# Mutating a minibinder against a bacterial DUF3782 domain-containing protein

Target sequence: MNDKNEKEAEIDLLLVNKEYSLAVETKTTLTVEDIKNYIQRLDKLQKYPIRTILNTKLIGAVAGINIESDAGKYAYSQGLFVLKQKGEIVEIANDDKFKPREWEIK

Starting binder sequence: GLRAYLIVGDAIFEAPSDNFEEAFEELYERLRRRVPVSEEERRFLRRVFFAAIAFAYRLGGADKERVLEEMEKYGVPPEVREEIEKLLQ

Computed backbone of the complex, before any changes:
């Protein structure tokens, strides 16, 4: 749990348009456990949505400066976008075959 | 339009929606008051913020050219728009 590691911040960015909500969890270092916890939070958000995302399809993304070796693969397998720092730029680690999971919000 | 929110713990902050660079600065100021953020982390957060905006436009149906036009309209600097153009390949 990142709260016990005082060196890392947990930040959730939420972008909302008419049809979609995009949630981005950003960490200095992303671990498999971080991604499991994030998915649980997205599941909870689908079940108990905040007003701002009602009637949208929620898409999840994780972003990290450092990504633990198995974390990126796990996020991909769970339908999350993976954003990685590469030098001074951000790149999408997902390939063209990736299909994002949609959490439908009623 | 597109609305942006920062969630830190139990707090939710809505960004101003008329200029995306000002939106980042406001959300960043809220964040740095709650957690330590290094300069490397700030630069990464800024890149993620603009990438996420571009993704949100694409999810809404905008093609690459439309995304870049919207970002220019809402005050995103040219160097960021060049990074986004590469990202949206």
């Amino acid at each position: 749990m990142n709260d016990k590691n005082e060196k890392e911040a947990e930040i959730d960015l939420l972008l909302v348009n008419k049809e979609y909500s995009l949630a981005v969890e950003t960490k200095t270092t992303l671990t498999v456990e971080d991604i499991k916890n994030y998915i649980q939070r997205l599941d909870k958000l689908q079940k108990y949505p905040i007003r701002t995302i009602l009637n949208t399809k929620l898409i999840g993304a994780v972003a990290g400066i450092n990504i633990e070796s198995d974390a990126g693969k796990y996020a991909y397998s769970q339908g999350l976008f993976v954003l990685k720092q590469k030098g001074e730029i951000v790149e999408i680690a997902n390939d063209d075959k990736f299909k994002p999971r949609e959490w439908e919000i009623k | 339009g597109l609305r942006a929110y920062l969630i830190v713990g139990d707090a939710i902050f809505e960004a101003p929606s008329d200029n995306f660079e000002e939106a980042f600065e406001e959300l960043y100021e809220r964040l740095r008051r709650r957690v330590p953020v290094s300069e490397e982390e700030r630069r990464f957060l800024r890149r993620v913020f603009f990438a996420a905006i571009a993704f949100a436009y694409r999810l809404g149906g905008a093609d690459k050219e439309r995304v870049l036009e919207e970002m220019e309209k809402y005050g995103v600097p040219p160097e960021v728009r060049e990074e986004i153009e590469k990202l949206l390949q």

Every structure and binding effect described here comes from computation rather than measurement.

## E83L

Q: What happens when Glu83, in the starting binder's fourth helix, becomes leucine?

A: Predicted binding is stronger. Glu83 only grazes target Glu88, whereas leucine rests against target Ile89, so the gain plausibly comes from exchanging a like charge for a hydrophobic contact. Binder Arg47 also gains a hydrogen bond to target Gln85, though it gives up some packing. This mutant becomes the running best.

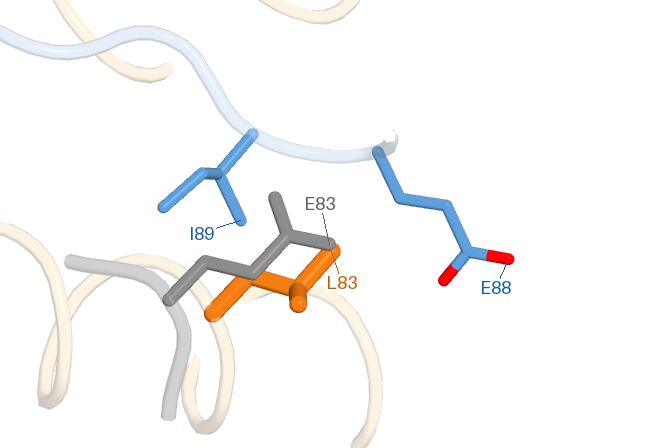
E83L beside target Glu88 and Ile89, with the old side chain gray, the new one orange and target residues blue. Here and below, any dashes link polar atoms that lie close in one sampled model; a bond that most other predictions lack is treated as absent in the text.

## V35R+E40W+R47K

Q: How does the running best respond to these mutations in a loop and helix 2?

A: The modelled interaction gets much weaker. Binder position 35 still has no lasting contact, and Trp40 meets target Ile65 as glutamate did. Lys47 forms a salt bridge with target Glu88 but lacks arginine's hydrogen bond to Gln85. That loss may matter, although the three effects cannot be separated.

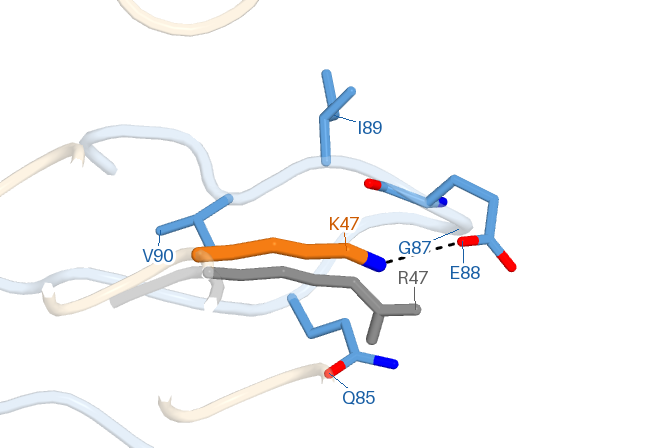
R47K with target Gln85, Glu88 and Val90.

## Y5M+R47K+A52F

Q: What if Lys47 comes with methionine in the binder's first strand and phenylalanine in helix 2?

A: The mutant ranks far worse, and no reliable bound structure emerges. In the running best, Tyr5 lies against target Leu14, Val16 and Thr52, while Ala52 sits just within reach of target Leu13, Leu15, Leu22 and Val24. Phenylalanine might overcrowd that space, but this is conjecture.

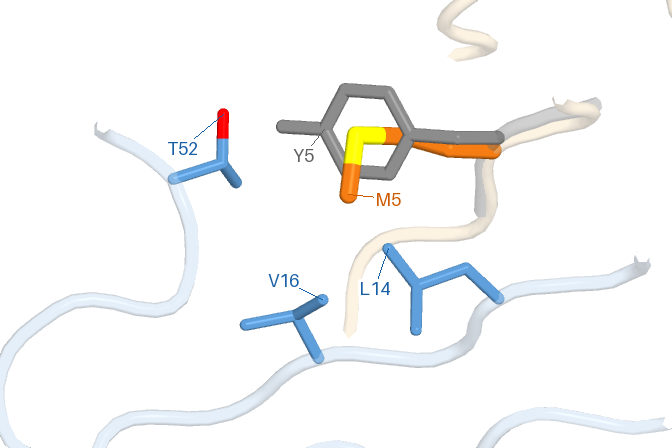
The Y5M site with target Leu14, Val16 and Thr52.

## Y5L+A52E+A56V

Q: How does leucine in strand 1 fare alongside replacements for two helix 2 alanines?

A: Predicted binding is much weaker. Binder Leu5 keeps the backbone pairing with target Leu14 but loses Val16. Binder Val56 touches more of the target than alanine did, and Glu52 presses into target Leu13, Leu15, Leu22 and Val24. Burying a charge there probably costs more than its hydrogen bond to the Leu15 backbone repays, though any of the mutations could contribute.

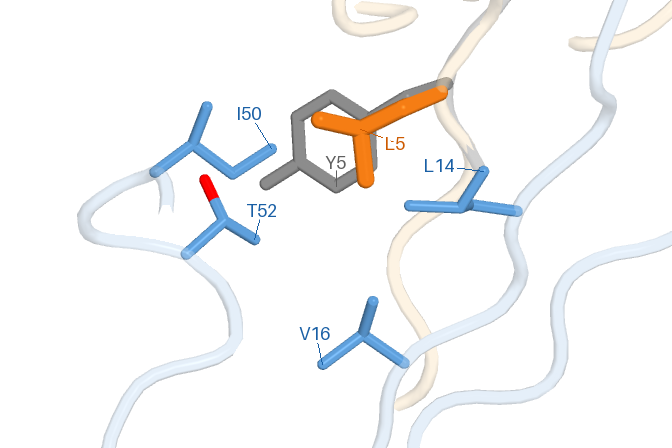
Y5L with target Leu14, Val16, Ile50 and Thr52.

## Y5F

Q: What does removing just the hydroxyl of binder Tyr5 do?

A: It is predicted to weaken binding greatly in this design. Phenylalanine preserves the backbone hydrogen bond to target Leu14 and the packing against Leu14, Val16 and Thr52, so the contacts do not explain the drop.

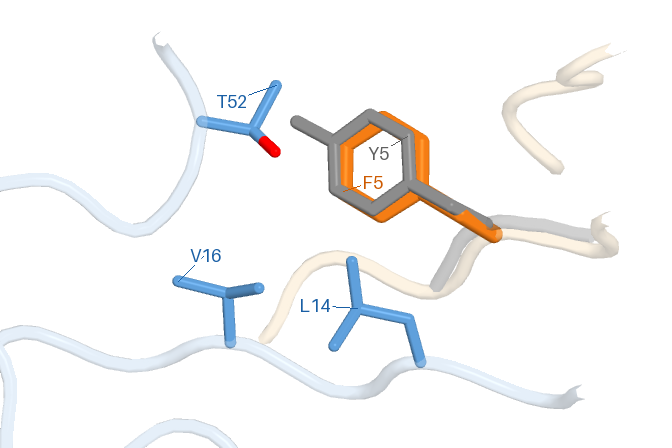
Y5F with target Leu14, Val16 and Thr52.

## V35A+L45P+A51G

Q: What follows from alanine in a binder loop, plus proline and glycine in helix 2?

A: This mutant ranks far worse and cannot be placed on the target with confidence. The replaced Leu45 and Ala51 touch target Thr26 and Val90, respectively. Proline interrupts helical hydrogen bonding and glycine adds flexibility, so a destabilized binding helix is a reasonable guess.

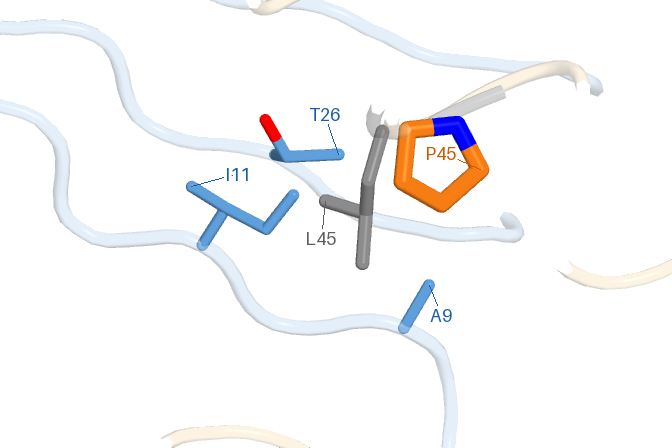
The L45P site with target Ala9, Ile11 and Thr26.

## L6Y+L45M+R47Y

Q: How do tyrosines at binder positions 6 and 47 perform with methionine at 45?

A: The modelled interaction becomes far weaker. Tyr6 remains marginal to the interface, and position 45 trades target Thr26 for Ala9 and Ile11. Tyr47 covers target Glu88, Ile89 and Val90 without arginine's hydrogen bonds to Gln85 and the Glu88 backbone, which may account for part of the loss.

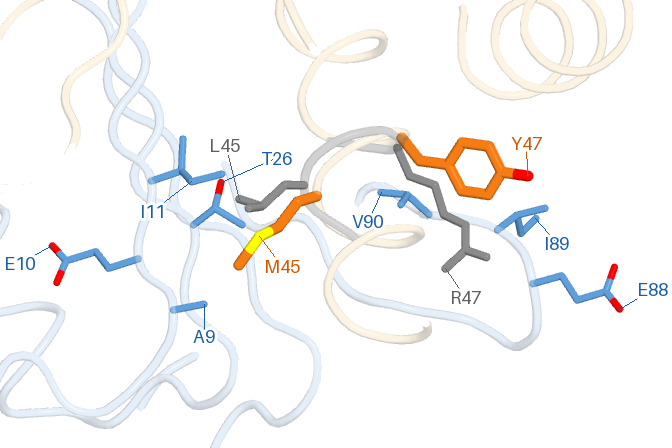
R47Y and L45M with target Ala9, Ile11, Thr26 and Glu88 through Val90.

## E40R

Q: What comes of reversing the charge at binder position 40, in helix 2?

A: Predicted binding weakens sharply. Arginine leans on target Ile65 just as glutamate does, and binder Arg47 even gains a salt bridge to target Glu88. The contacts offer no clear cause, though the site may prefer a negative charge.

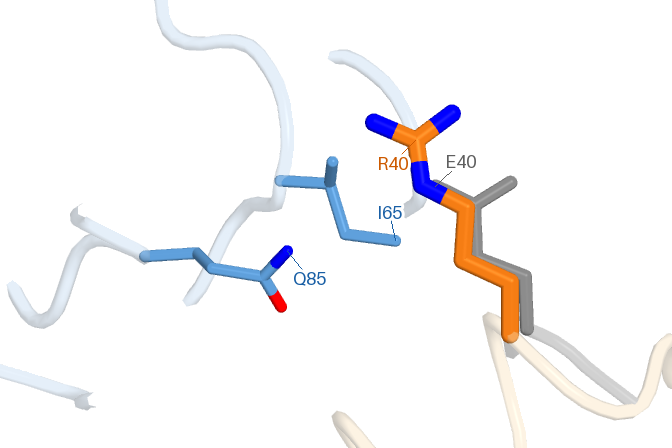
E40R with target Ile65 and Gln85.

## I7N+F55V+L87W

Q: What if hydrophobic residues in strand 1, helix 2 and helix 4 change together?

A: The mutant ranks much worse. Binder Asn7 holds the backbone bond to target Asp12 but loses isoleucine's contact with Leu14. Val55 keeps phenylalanine's partners, while Trp87 retains target Ile92 and loses Glu91. Binder Leu83 also leaves target Ile89. Poorer packing at several sites seems the likely cause.

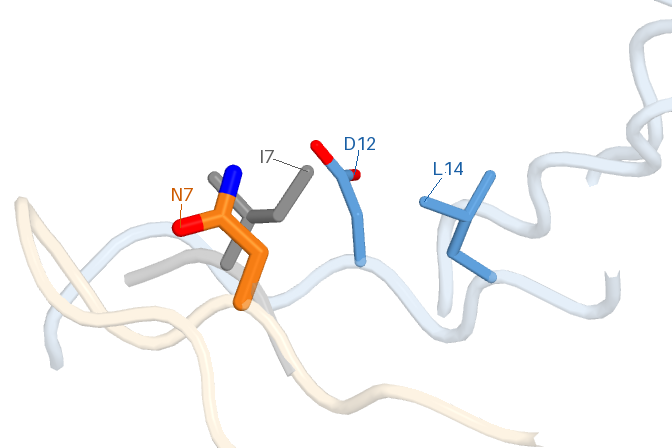
I7N with target Asp12 and Leu14.

## L6I

Q: Does swapping binder Leu6 for its isomer in strand 1 matter?

A: Yes, the modelled interaction gets much weaker. Leucine only skims target Ile11 and Asp12, whereas isoleucine settles against Ile11 and Leu13. However, binder Leu83 and Leu87 lose target Ile89 and Glu91, respectively, suggesting that the local gain disturbs the fit elsewhere.

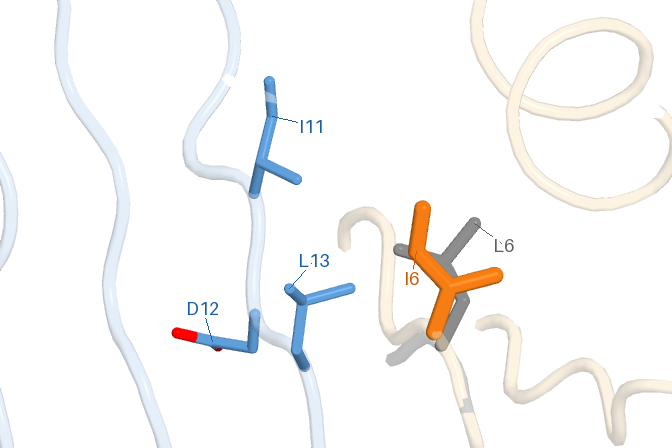
L6I with target Ile11, Asp12 and Leu13.

## E40A

Q: What is the effect of trimming binder Glu40 to alanine?

A: Predicted binding is far weaker. Alanine loses the contact with target Ile65. Since arginine keeps that contact and also fares poorly, both the reach and the charge of glutamate may count.

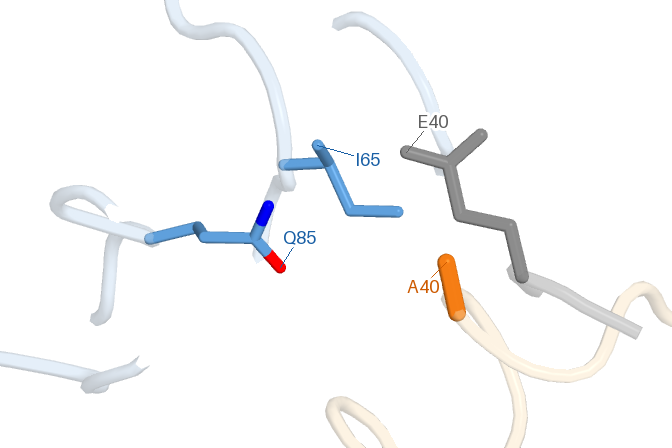
E40A with target Ile65 and Gln85.

## A56I

Q: How does isoleucine do in place of binder Ala56, in helix 2?

A: It ranks worse. Alanine touches target Leu15, and isoleucine adds Val16, Asn17, Tyr20 and Leu22. More contact need not mean a better fit: a branched side chain may crowd this spot, consistent with the earlier mutant carrying Val56.

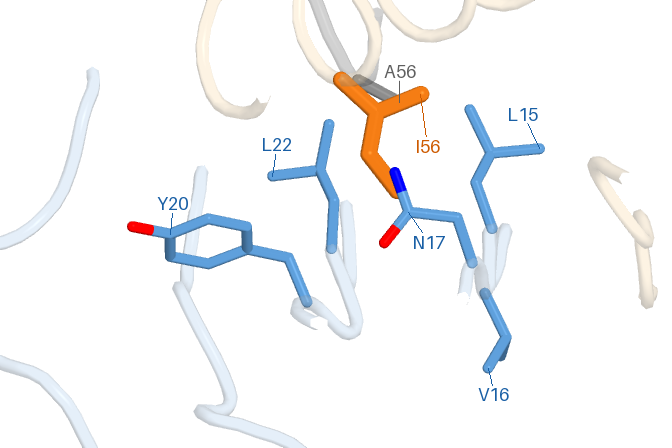
A56I with target Leu15, Val16, Asn17, Tyr20 and Leu22.

## V35I+F55M+G60E

Q: What results from isoleucine in a binder loop, with methionine and glutamate in helix 2?

A: The combination is predicted to strengthen binding. Where Gly60 hardly reaches target Asn17, Glu60 lies along Asn17, Lys18 and Glu19 and hydrogen-bonds to the backbone of Lys18, Glu19 and Tyr20. Backbone NH groups suit a carboxylate, perhaps outweighing repulsion from target Glu19.

Binder Met55 exchanges target Leu22 for Leu83 while keeping Phe81 and Ile92, and binder Ile35, like valine, makes no stable contact. No mutation can be credited alone, and all three join E83L in the running best.

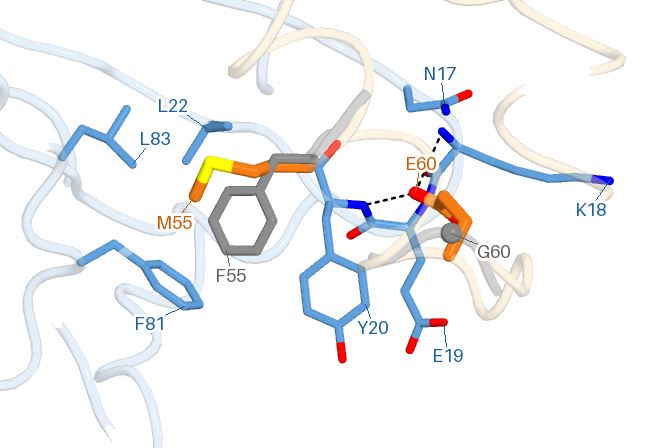
F55M and G60E with target Asn17 through Tyr20, Leu22, Phe81 and Leu83.

## I12M+L31A+E60G

Q: What if binder position 60 returns to glycine while strand 2 and helix 1 also change?

A: Predicted binding is weaker. Binder Met12 keeps target Ile50 and adds Thr52, and binder Ala31 only brushes target Ile11. Gly60 forfeits the hydrogen bonds to the target backbone, which supports a role for glutamate without isolating it.

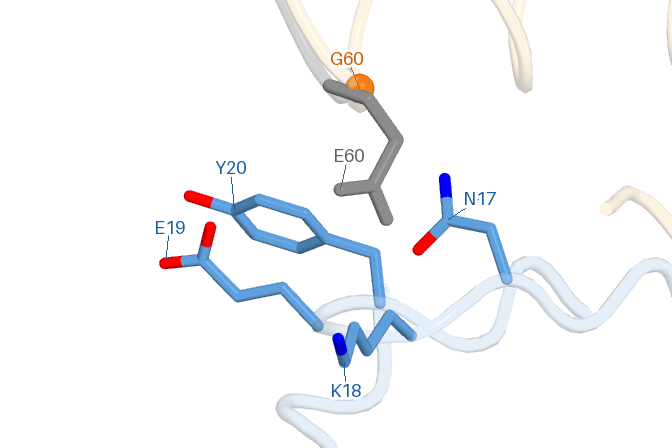
E60G with target Asn17, Lys18, Glu19 and Tyr20.

## A4D

Q: How does the binder respond to aspartate at position 4, in strand 1?

A: The modelled interaction gets weaker. Neither side chain makes much contact, but neighbouring binder Arg3 and Tyr5 lose their backbone hydrogen bonds to target Val16 and Leu14. Aspartate, a poor strand former, probably loosens the pairing.

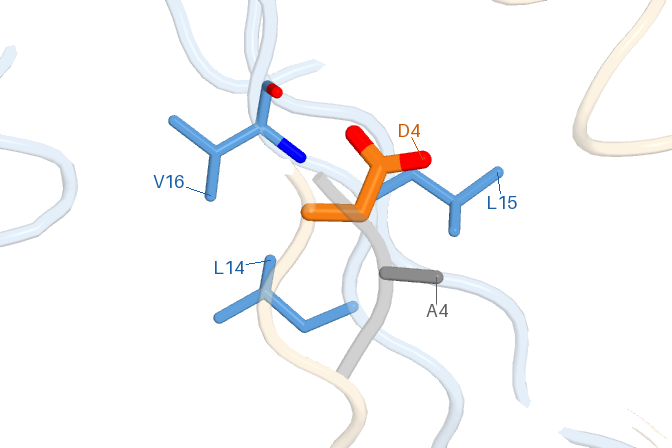
A4D with target Leu14, Leu15 and Val16.

## L6K+L59V+E60M

Q: What does lysine in strand 1 do together with valine and methionine in helix 2?

A: The mutant ranks far worse. Binder Lys6 gains a salt bridge to target Asp12, but the backbone pairing of binder Ile7 shifts from target Asp12 to Ile11. Binder Val59 swaps target Leu22 for Phe81, and Met60 keeps only target Asn17, without glutamate's hydrogen bonds. The shifted pairing and missing bonds could both contribute.

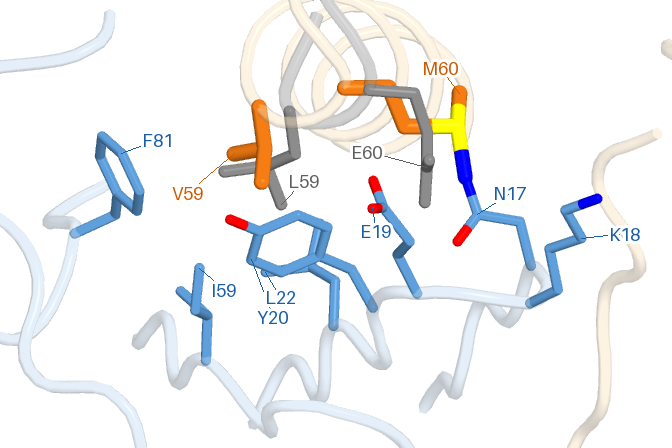
E60M and L59V with target Asn17 through Tyr20, Leu22, Ile59 and Phe81.

## Y5F

Q: What does removing the Tyr5 hydroxyl do now that the binder carries V35I+F55M+G60E?

A: Predicted binding is essentially unchanged, and the running best keeps tyrosine. Phenylalanine again preserves the contacts with target Leu14, Val16 and Thr52. The earlier penalty apparently depends on the rest of the design or on variability in the prediction.

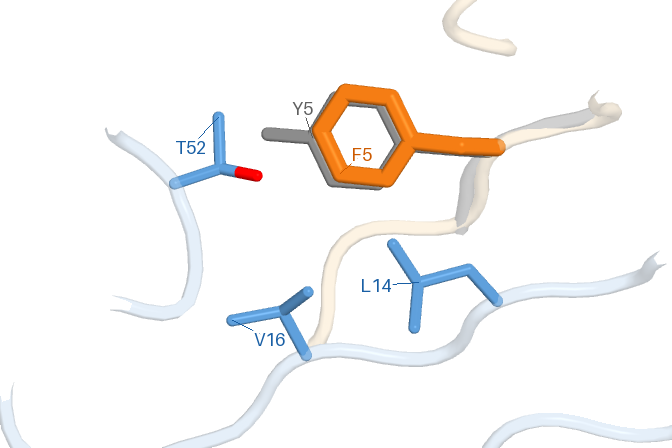
Y5F beside target Leu14, Val16 and Thr52.

## E83L+V35I+F55M+G60E

The best design overall carries these four mutations. It ranks far better than the start, and its interface is predicted with confidence.

Final binder sequence: GLRAYLIVGDAIFEAPSDNFEEAFEELYERLRRRIPVSEEERRFLRRVFFAAIAMAYRLEGADKERVLEEMEKYGVPPEVRELIEKLLQ

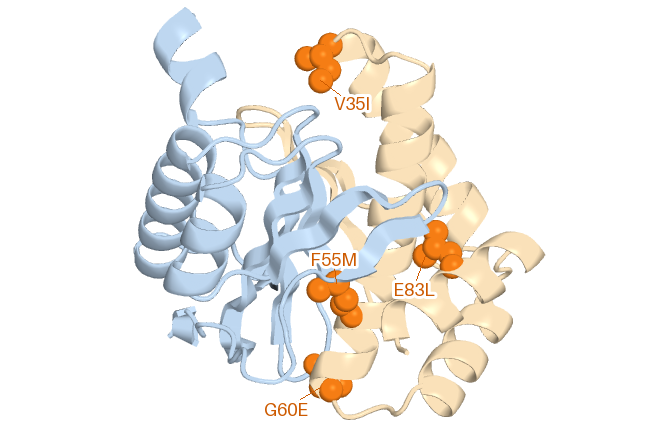
The final complex, with the target pale blue, the binder pale orange and side chains that differ from the start as orange spheres.

## What this target wants from a binder

The predictions favor a binder strand that pairs through Arg3, Tyr5 and Ile7 with the backbone of target Val16, Leu14 and Asp12. An aromatic ring at binder position 5, most safely tyrosine, and a hydrophobic side chain at 7 appear to suit it.

Binder helix 2 covers the target's nonpolar surface with Phe44, Leu45, Val48, Phe49, Ile53, Met55 and Leu59, with small alanines at 52 and 56. Its favored charged residues include Glu40 beside target Ile65, Arg47 bonding to target Gln85 and Glu88, and Glu60 bonding to the target backbone from Lys18 to Tyr20. The evidence for Arg47 and Glu60 comes only from combined mutations. In helix 4, leucines at 83 and 87 cover target Ile89 through Ile92.

The predictions argue against aspartate at binder position 4, isoleucine at 6, replacing Glu40 and enlarging Ala56. Less directly, they disfavor bulk or charge at 52 and proline within helix 2. They tend to reward added contacts only when the strand pairing and the wider fit survive.